The target was ferredoxin from Cyanophyceae.

Target sequence: MSEVSRLQETVNNLALQKIQRHIFLCADQTKPKCCSHEAGVESWNYLKRRLSELKLDQPNSDPSCLVFRTKANCLRVCCSGPILLIYPEGVWYQKATPEVIERIIQEHLLNNCLVEEYLFLHRCLPNSELQTDQVP

Starting binder sequence: GSRERFAGLSLDEQIRALDLLERSSEPEDAYRFRLARRFYERRRRMPASRRRPNARTGRRERVIEEEVEAAIRAA

Computed backbone of the complex, before any changes:
Amino acid sequence: MSEVSRLQETVNNLALQKIQRHIFLCADQTKPKCCSHEAGVESWNYLKRRLSELKLDQPNSDPSCLVFRTKANCLRVCCSGPILLIYPEGVWYQKATPEVIERIIQEHLLNNCLVEEYLFLHRCLPNSELQTDQVP
Amino acid sequence: GSRERFAGLSLDEQIRALDLLERSSEPEDAYRFRLARRFYERRRRMPASRRRPNARTGRRERVIEEEVEAAIRAA
Repeated sequence: MSEVSRLQETVNNLALQKIQRHIFLCADQTKPKCCSHEAGVESWNYLKRRLSELKLDQPNSDPSCLVFRTKANCLRVCCSGPILLIYPEGVWYQKATPEVIERIIQEHLLNNCLVEEYLFLHRCLPNSELQTDQVP
Repeated sequence: GSRERFAGLSLDEQIRALDLLERSSEPEDAYRFRLARRFYERRRRMPASRRRPNARTGRRERVIEEEVEAAIRAA
């Protein structure tokens, strides 16, 4: 099996083209600048468990709800952590403890309402203007 | 079993059930029931004319209902 075929299988198995939201959490840092290493690990484990329990991270459940999650070593915001970022909305949350993460899940992910108490930046990224290769 | 399902309970009964689940859960599991209880309490305070019709349950409500039923099964 070629490397290209293996990538396409991975794309399909993870349903990468159907992701509705992508969460990045600063956790398990090599240098714990935004929060303690323990706080980051605790929050990451909570997020991972709750998304799994709610089947929000499963590509074959309800594709209109698919949420991807990535543990980031550093999001370059070195205070008031754990820092949690959600695209495509471009919403940045501070102090993302397990309780705050549960609020984000219930209010933001399930009810499309910002958790304004912990929000410190809201910047929706612009649409890409990338063009495909032109065929002569 | 034969008990009435959470979705079929009155709003006051739903709030009471969520309060009991919050109080009987480990701290790391209680957050979801506390927040769900507050959601239903806010709904109870709304005038009836402003409440969503129950013809279609929202995603947050469906998740709450499923989690309450799962918690009862595990007990």

All structures and changes in binding described here were predicted by computation, and none was measured.

## Mutant 1: Y31W/R32L/R60F

In the binder's second helix, Tyr31 lay against target Tyr46, Pro98, Glu99 and Glu102, while Arg32 formed a salt bridge with target Glu53. In its fourth helix, Arg60 hydrogen-bonded to target Gln106 and rested on target Leu110 and Asn111.

Computed binding went down sharply, and the starting design remained the current lead. The mutant could not be placed reliably on the target. Hydrophobic replacements for the arginines probably cost polar contacts, but no single change could be blamed.

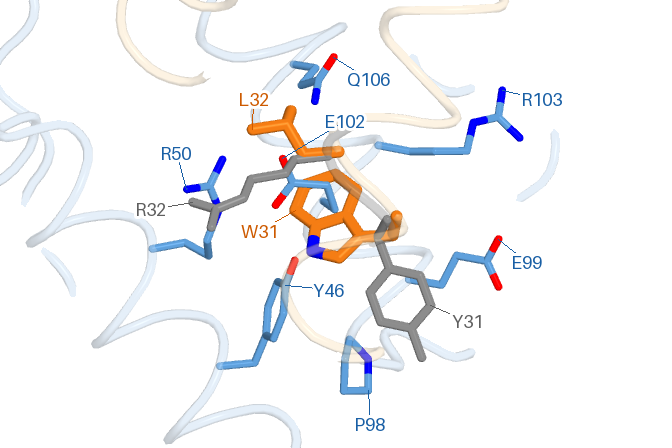
Y31W/R32L laid onto the lead's pose near target Tyr46, Arg50 and Glu102, with old side chains gray, new ones orange and target residues blue. In every panel, a dashed line is a polar contact in that particular model; the text goes by what most predictions agree on, which may be fewer bonds.

## Mutant 2: E67Q

Binder Glu67, in the fourth helix, formed a salt bridge with target Arg50, touched target Leu54 and lay near the like charge of target Glu53. Glutamine offered a similar shape without the charge.

The result was a large drop in computed binding, with no dependable pose. This suggested that the attraction to target Arg50 outweighed any repulsion from target Glu53.

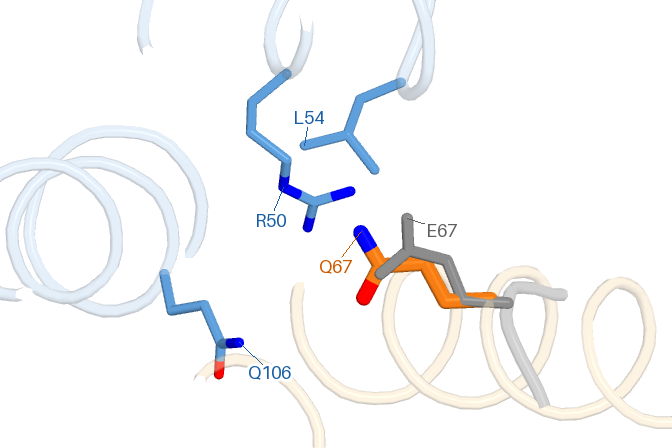
E67Q overlaid on the lead's pose, beside target Arg50, Leu54 and Gln106.

## Mutant 3: R32H/R59I/E67Q

Here E67Q was joined by changes at binder Arg32, the partner of target Glu53, and binder Arg59, which hydrogen-bonded to target Ser64 and leaned on target Cys65 and Leu110.

Computed binding went down. The complex was too uncertain to read, though lost salt bridges were a plausible cause. The contacts did not explain why the drop was smaller than with E67Q alone.

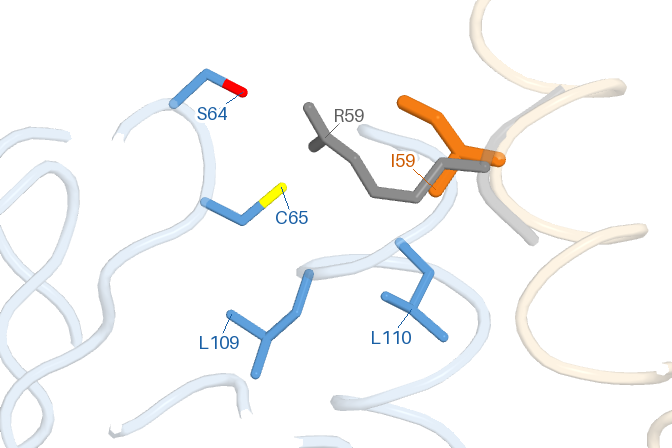
R59I overlaid on the lead's pose, near target Ser64, Cys65 and Leu110.

## Mutant 4: Y31R

Binder Tyr31 touched both the rings of target Tyr46 and Pro98 and the acidic target residues Glu99 and Glu102. Arginine exchanged its aromatic ring for a flexible, positive side chain.

This sent computed binding far down, and no clear binding mode emerged. A ring that fitted against the target's Tyr46 and Pro98 was apparently worth more than a charge complementary to the nearby glutamates.

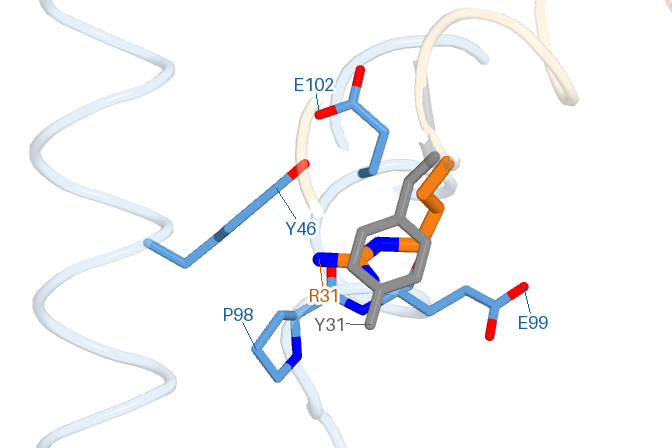
Y31R placed on the lead's pose, among target Tyr46, Pro98, Glu99 and Glu102.

## Mutant 5: V63P

Binder Val63, in the fourth helix, made a hydrophobic contact with target Leu110. It was replaced by proline, which is also small and nonpolar.

Computed binding fell steeply, leaving the new contacts uncertain. Proline lacks the backbone amide hydrogen that a helix uses for hydrogen bonding, so it may have distorted the segment carrying binder Arg59, Arg60 and Glu67.

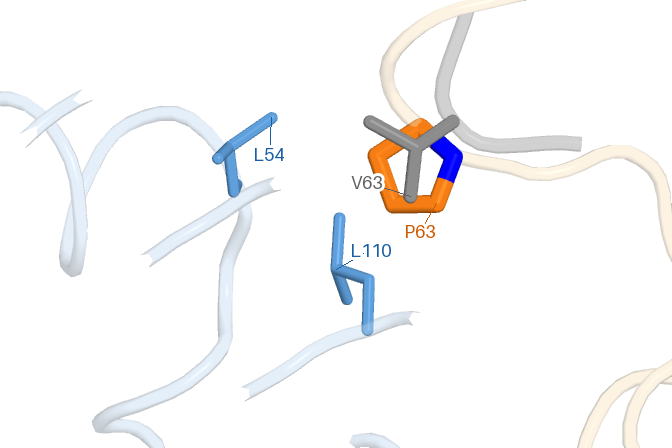
V63P with target Leu54 and Leu110.

## Mutant 6: R60S

Binder Arg60 hydrogen-bonded to target Gln106 and lay along that residue and target Leu110 and Asn111. Serine kept the position polar but made it much shorter.

A large fall in computed binding followed, without a trustworthy pose. Serine can form hydrogen bonds, but it probably could neither reach the same partner nor cover the same surface.

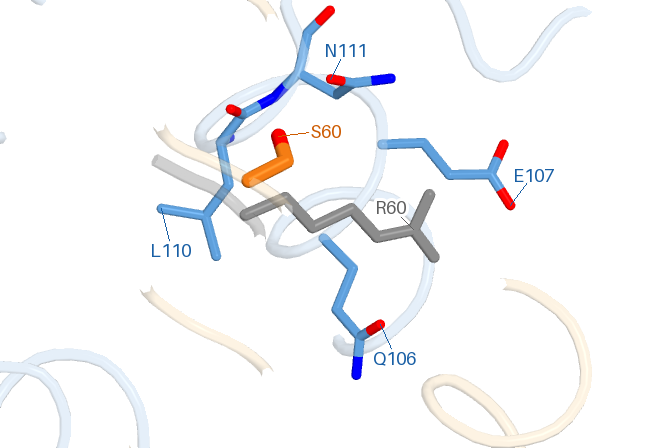
R60S superimposed on the lead's pose, facing target Gln106, Leu110 and Asn111.

## Mutant 7: Y31R/R60D/I64H

These changes replaced binder Tyr31, beside target Tyr46 and Pro98, and binder Arg60, beside target Gln106. They also altered binder Ile64, which had no consistent contact with the target.

Computed binding dropped heavily, and the binder's position was unresolved. Y31R had caused a large loss by itself, so little could be learned about the other two changes.

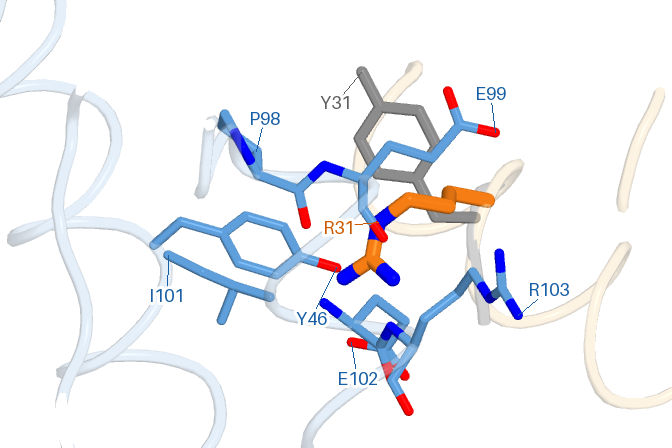
Y31R from this mutant on the lead's pose, near target Tyr46, Pro98 and Glu102.

## Mutant 8: R60Y

Binder Arg60, which contacted target Gln106, Leu110 and Asn111, became tyrosine, a large aromatic residue with a polar tip.

Computed binding went down, though less than with serine. No reliable contacts could be assigned. Tyrosine's bulk may have preserved some packing, while its rigid ring was perhaps less able to aim a hydrogen bond at target Gln106.

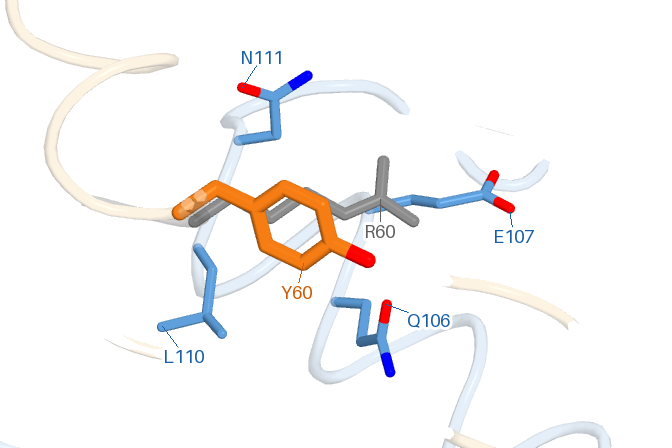
R60Y laid onto the lead's pose, beside target Gln106, Leu110 and Asn111.

## Mutant 9: R32T/R34Y/R60S

Three binder arginines became neutral residues. Arg32 and Arg34 had formed salt bridges with target Glu53 and Glu99, respectively, and Arg60 had hydrogen-bonded to target Gln106.

Together the changes drove computed binding far down and gave no convincing complex. R60S alone could have accounted for this, so the cost of losing the salt bridges remained unknown.

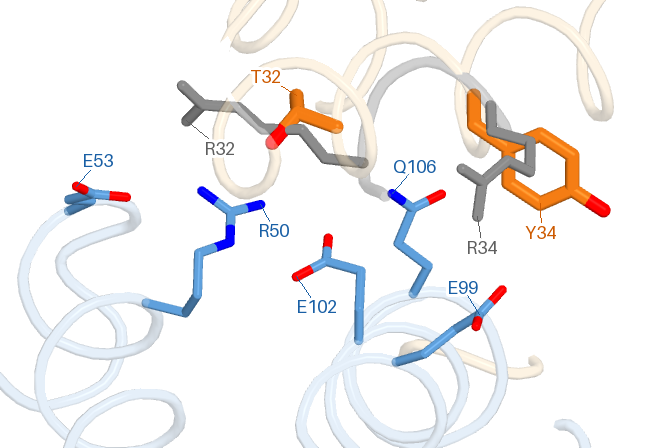
R32T/R34Y on the lead's pose, with target Arg50, Glu53, Glu99 and Glu102.

## Mutant 10: L35A

Binder Leu35, in the second helix, pressed against target Glu102 and Arg103. Alanine trimmed this side chain to a methyl group.

Computed binding went up greatly, and this mutant became the current lead, carrying L35A forward. Binder Ala35 only grazed target Glu102 and Gln106. Nearby, binder Arg34 now rested against target Glu99, and binder Arg38 approached target Arg103 despite their like charges.

Leucine had probably been too bulky and hydrophobic for this charged patch. Alanine, which favors helices, may have let the second helix settle closer, showing how a side chain can touch the target and still hinder its neighbors.

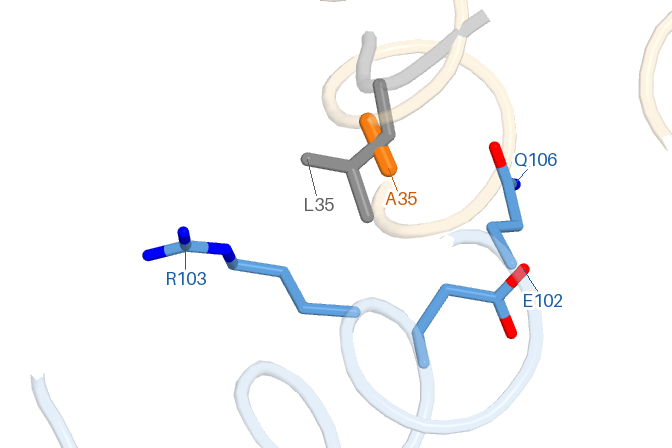
L35A with target Glu102, Arg103 and Gln106.

## Mutant 11: R32L/R60S/V63P

In the new lead, binder Arg32 still paired with target Glu53, although it sat near the positive target residues Arg49 and Arg50. Binder Arg60 hydrogen-bonded to target Gln106, and binder Val63 touched target Leu110.

Computed binding sank far below that of the current lead, with no settled pose. R60S and V63P had each been damaging in the starting design, so R32L could not be judged separately.

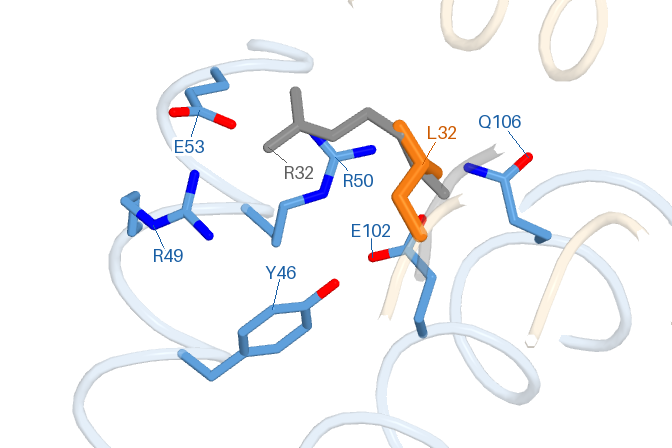
R32L among target Arg49, Arg50, Glu53 and Glu102.

## Mutant 12: R32L/R59Y/R60D

Leucine again replaced binder Arg32 opposite target Glu53. Binder Arg59, which met target Ser64, Cys65 and Leu110, became tyrosine, and binder Arg60, next to target Gln106, became aspartate.

The loss in computed binding was large, and the new contacts could not be determined. Aspartate may have shared serine's short reach at position 60, but either accompanying change could also have contributed.

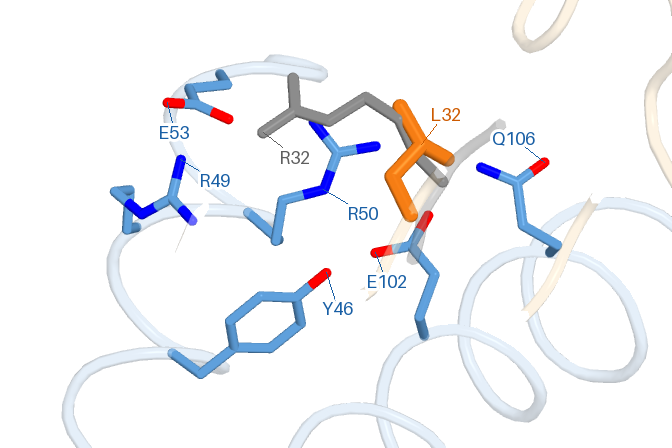
R32L from this mutant, near target Tyr46, Arg50, Glu53 and Gln106.

## Mutant 13: A35N/R42N/V63E

Binder Ala35 lightly brushed target Glu102 and Gln106, binder Arg42 had no lasting target partner, and binder Val63 sat against target Leu110.

Computed binding went down a long way, and no pose could be trusted. Asparagine may have brought crowding back to position 35, and glutamate would have put a charge against the target's leucine. Neither explanation was tested in isolation.

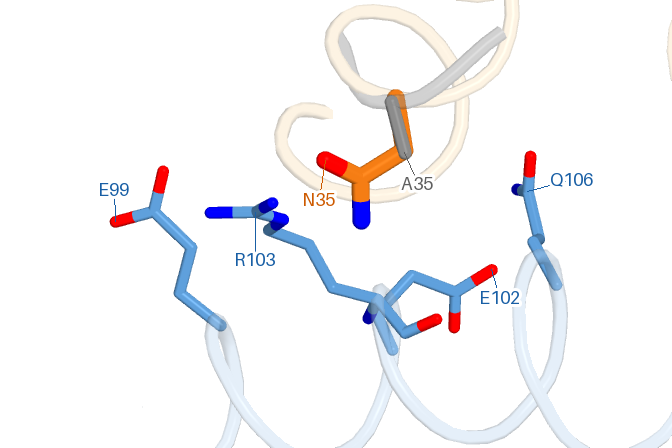
A35N overlaid on the lead's pose, near target Glu102, Arg103 and Gln106.

## Mutant 14: Y31R/R32D/R38E

This mutant removed the ring of binder Tyr31 from beside target Tyr46 and reversed two charges. Binder Arg32 had bridged to target Glu53 while close to target Arg49 and Arg50, and binder Arg38 had lain near target Arg103.

There was a steep decline in computed binding, with an uncertain arrangement of the two proteins. Any relief of repulsion was apparently outweighed, perhaps by Y31R alone.

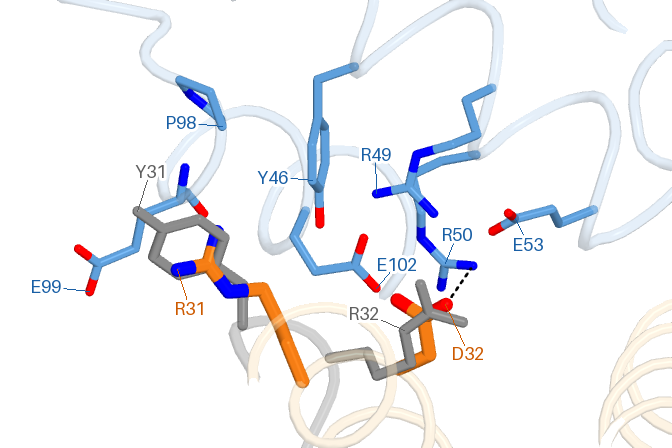
Y31R/R32D with target Tyr46, Arg49, Arg50, Glu53 and Pro98.

## Mutant 15: E28R/R38T/E67A

Binder Glu28 made a backbone hydrogen bond with target Arg49, binder Arg38 lay near target Arg103, and binder Glu67 paired with target Arg50.

Computed binding fell sharply, and the prediction gave no firm placement. Alanine could not keep the salt bridge at position 67, which echoed E67Q. An arginine at position 28 may also have been repelled by target Arg49.

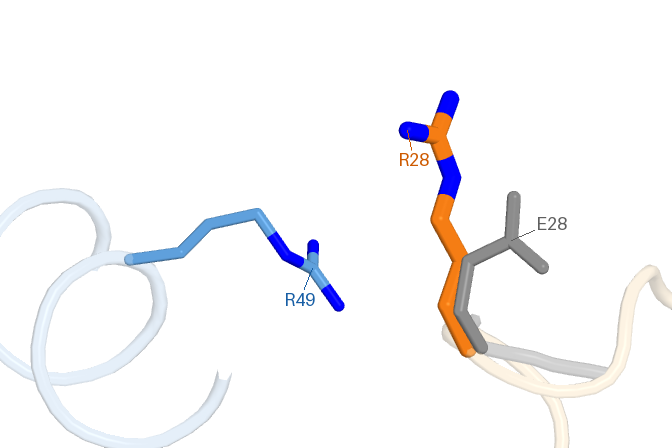
E28R beside target Arg49.

## Mutant 16: R32Y/A35G/V63T

Tyrosine replaced binder Arg32, the partner of target Glu53. Glycine removed the methyl group of binder Ala35 near target Glu102 and Gln106, and threonine replaced binder Val63 against target Leu110.

These changes brought computed binding far down, leaving no interpretable interface. Possible causes included the lost salt bridge, a helix loosened by glycine and a hydroxyl group in a hydrophobic contact.

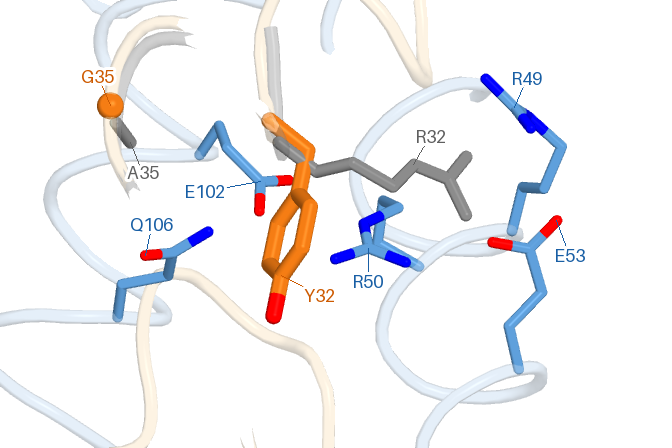
R32Y/A35G placed on the lead's pose, near target Arg50, Glu53, Glu102 and Gln106.

## Mutant 17: E28Q/D29V/Y31H

Binder Glu28 and Asp29 both engaged target Arg49, through a backbone hydrogen bond and a salt bridge, respectively. Binder Tyr31 lay on target Tyr46, Pro98, Glu99 and Glu102.

Computed binding went down, so the L35A design stayed the current lead. Binder Gln28 hydrogen-bonded to target Glu42 and touched target Tyr46, and binder His31 kept the same neighbors as tyrosine. Binder Val29 made no persistent contact. The lost interactions with target Arg49 probably outweighed the new ones, although histidine's smaller ring could also have mattered.

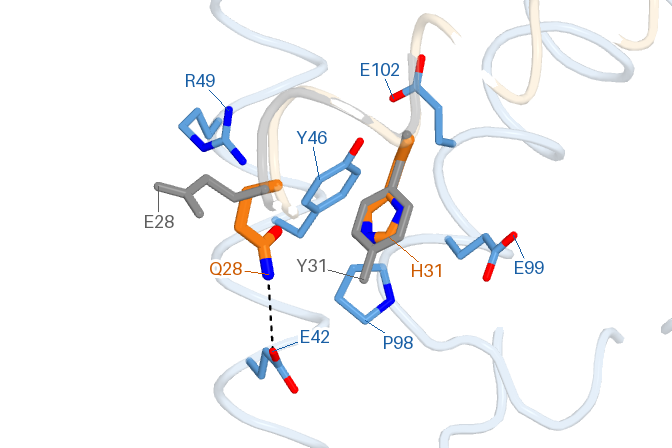
E28Q/Y31H with target Glu42, Tyr46, Arg49 and Pro98.

## Mutant 18: E28W/R60Q/V63M

Tryptophan replaced binder Glu28, which had a backbone hydrogen bond with target Arg49. Glutamine replaced binder Arg60 beside target Gln106, Leu110 and Asn111, and methionine replaced binder Val63 against target Leu110.

Computed binding went up, and all three changes joined L35A in the current lead. Binder Trp28 lay against target Asn45, Tyr46 and Arg49, with a backbone hydrogen bond to that tyrosine. Binder Gln60 kept arginine's packing partners and hydrogen-bonded to target Asn111 as well as Gln106. Binder Met63 reached target Leu54 and Gln106 while retaining Leu110. Elsewhere, binder Ala35 settled against target Arg103 and Gln106, and binder Ala36 gained a backbone hydrogen bond to target Gln106.

The larger side chains at 28 and 63 probably covered more of the target, while glutamine seemed to supply enough reach and hydrogen bonding without a charge. The gain could be credited only to the combination.

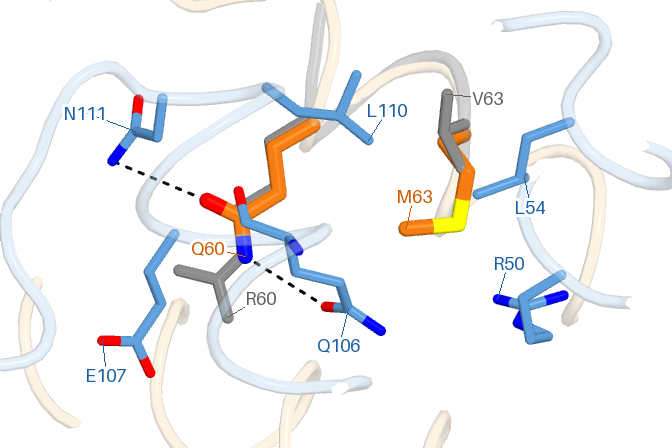
R60Q/V63M with target Leu54, Gln106, Leu110 and Asn111.

## What the target favored

The best design overall was E28W/L35A/R60Q/V63M, with computed binding far above that of the start.

Final binder sequence: GSRERFAGLSLDEQIRALDLLERSSEPWDAYRFRAARRFYERRRRMPASRRRPNARTGRQERMIEEEVEAAIRAA

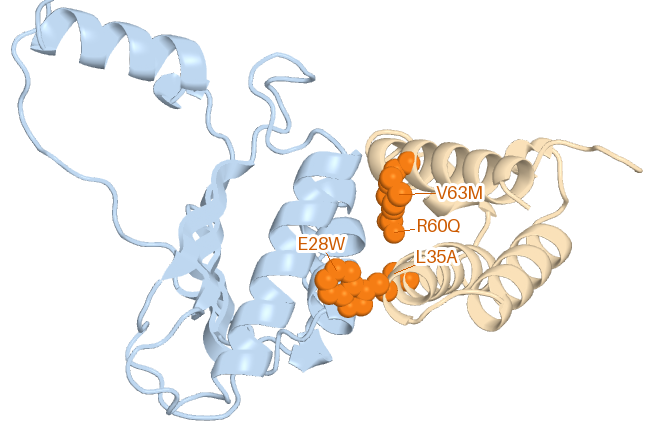
The whole final complex, with the target pale blue, the binder pale orange and the E28W/L35A/R60Q/V63M side chains as orange spheres.

The predictions favored an interface carried by the binder's second and fourth helices. On the second, single changes supported an aromatic ring at 31, against target Tyr46 and Pro98, and a small alanine at 35. The best design also had tryptophan at 28 and kept arginines at 32, 34 and 38, paired with target Glu53, Glu99 and Glu107, although none of these was tested alone.

On the fourth helix, the predictions favored a negative charge at 67 for target Arg50 and a fairly long, flexible hydrogen-bonding residue at 60 for target Gln106. Position 63 appeared to suit a hydrophobic residue such as methionine against target Leu110, and binder Arg59 was retained opposite target Asp62 and Ser64.

The clearest things to avoid in the binder, by these predictions, were arginine at 31, leucine's bulk at 35, serine or tyrosine at 60, proline at 63 and loss of the charge at 67.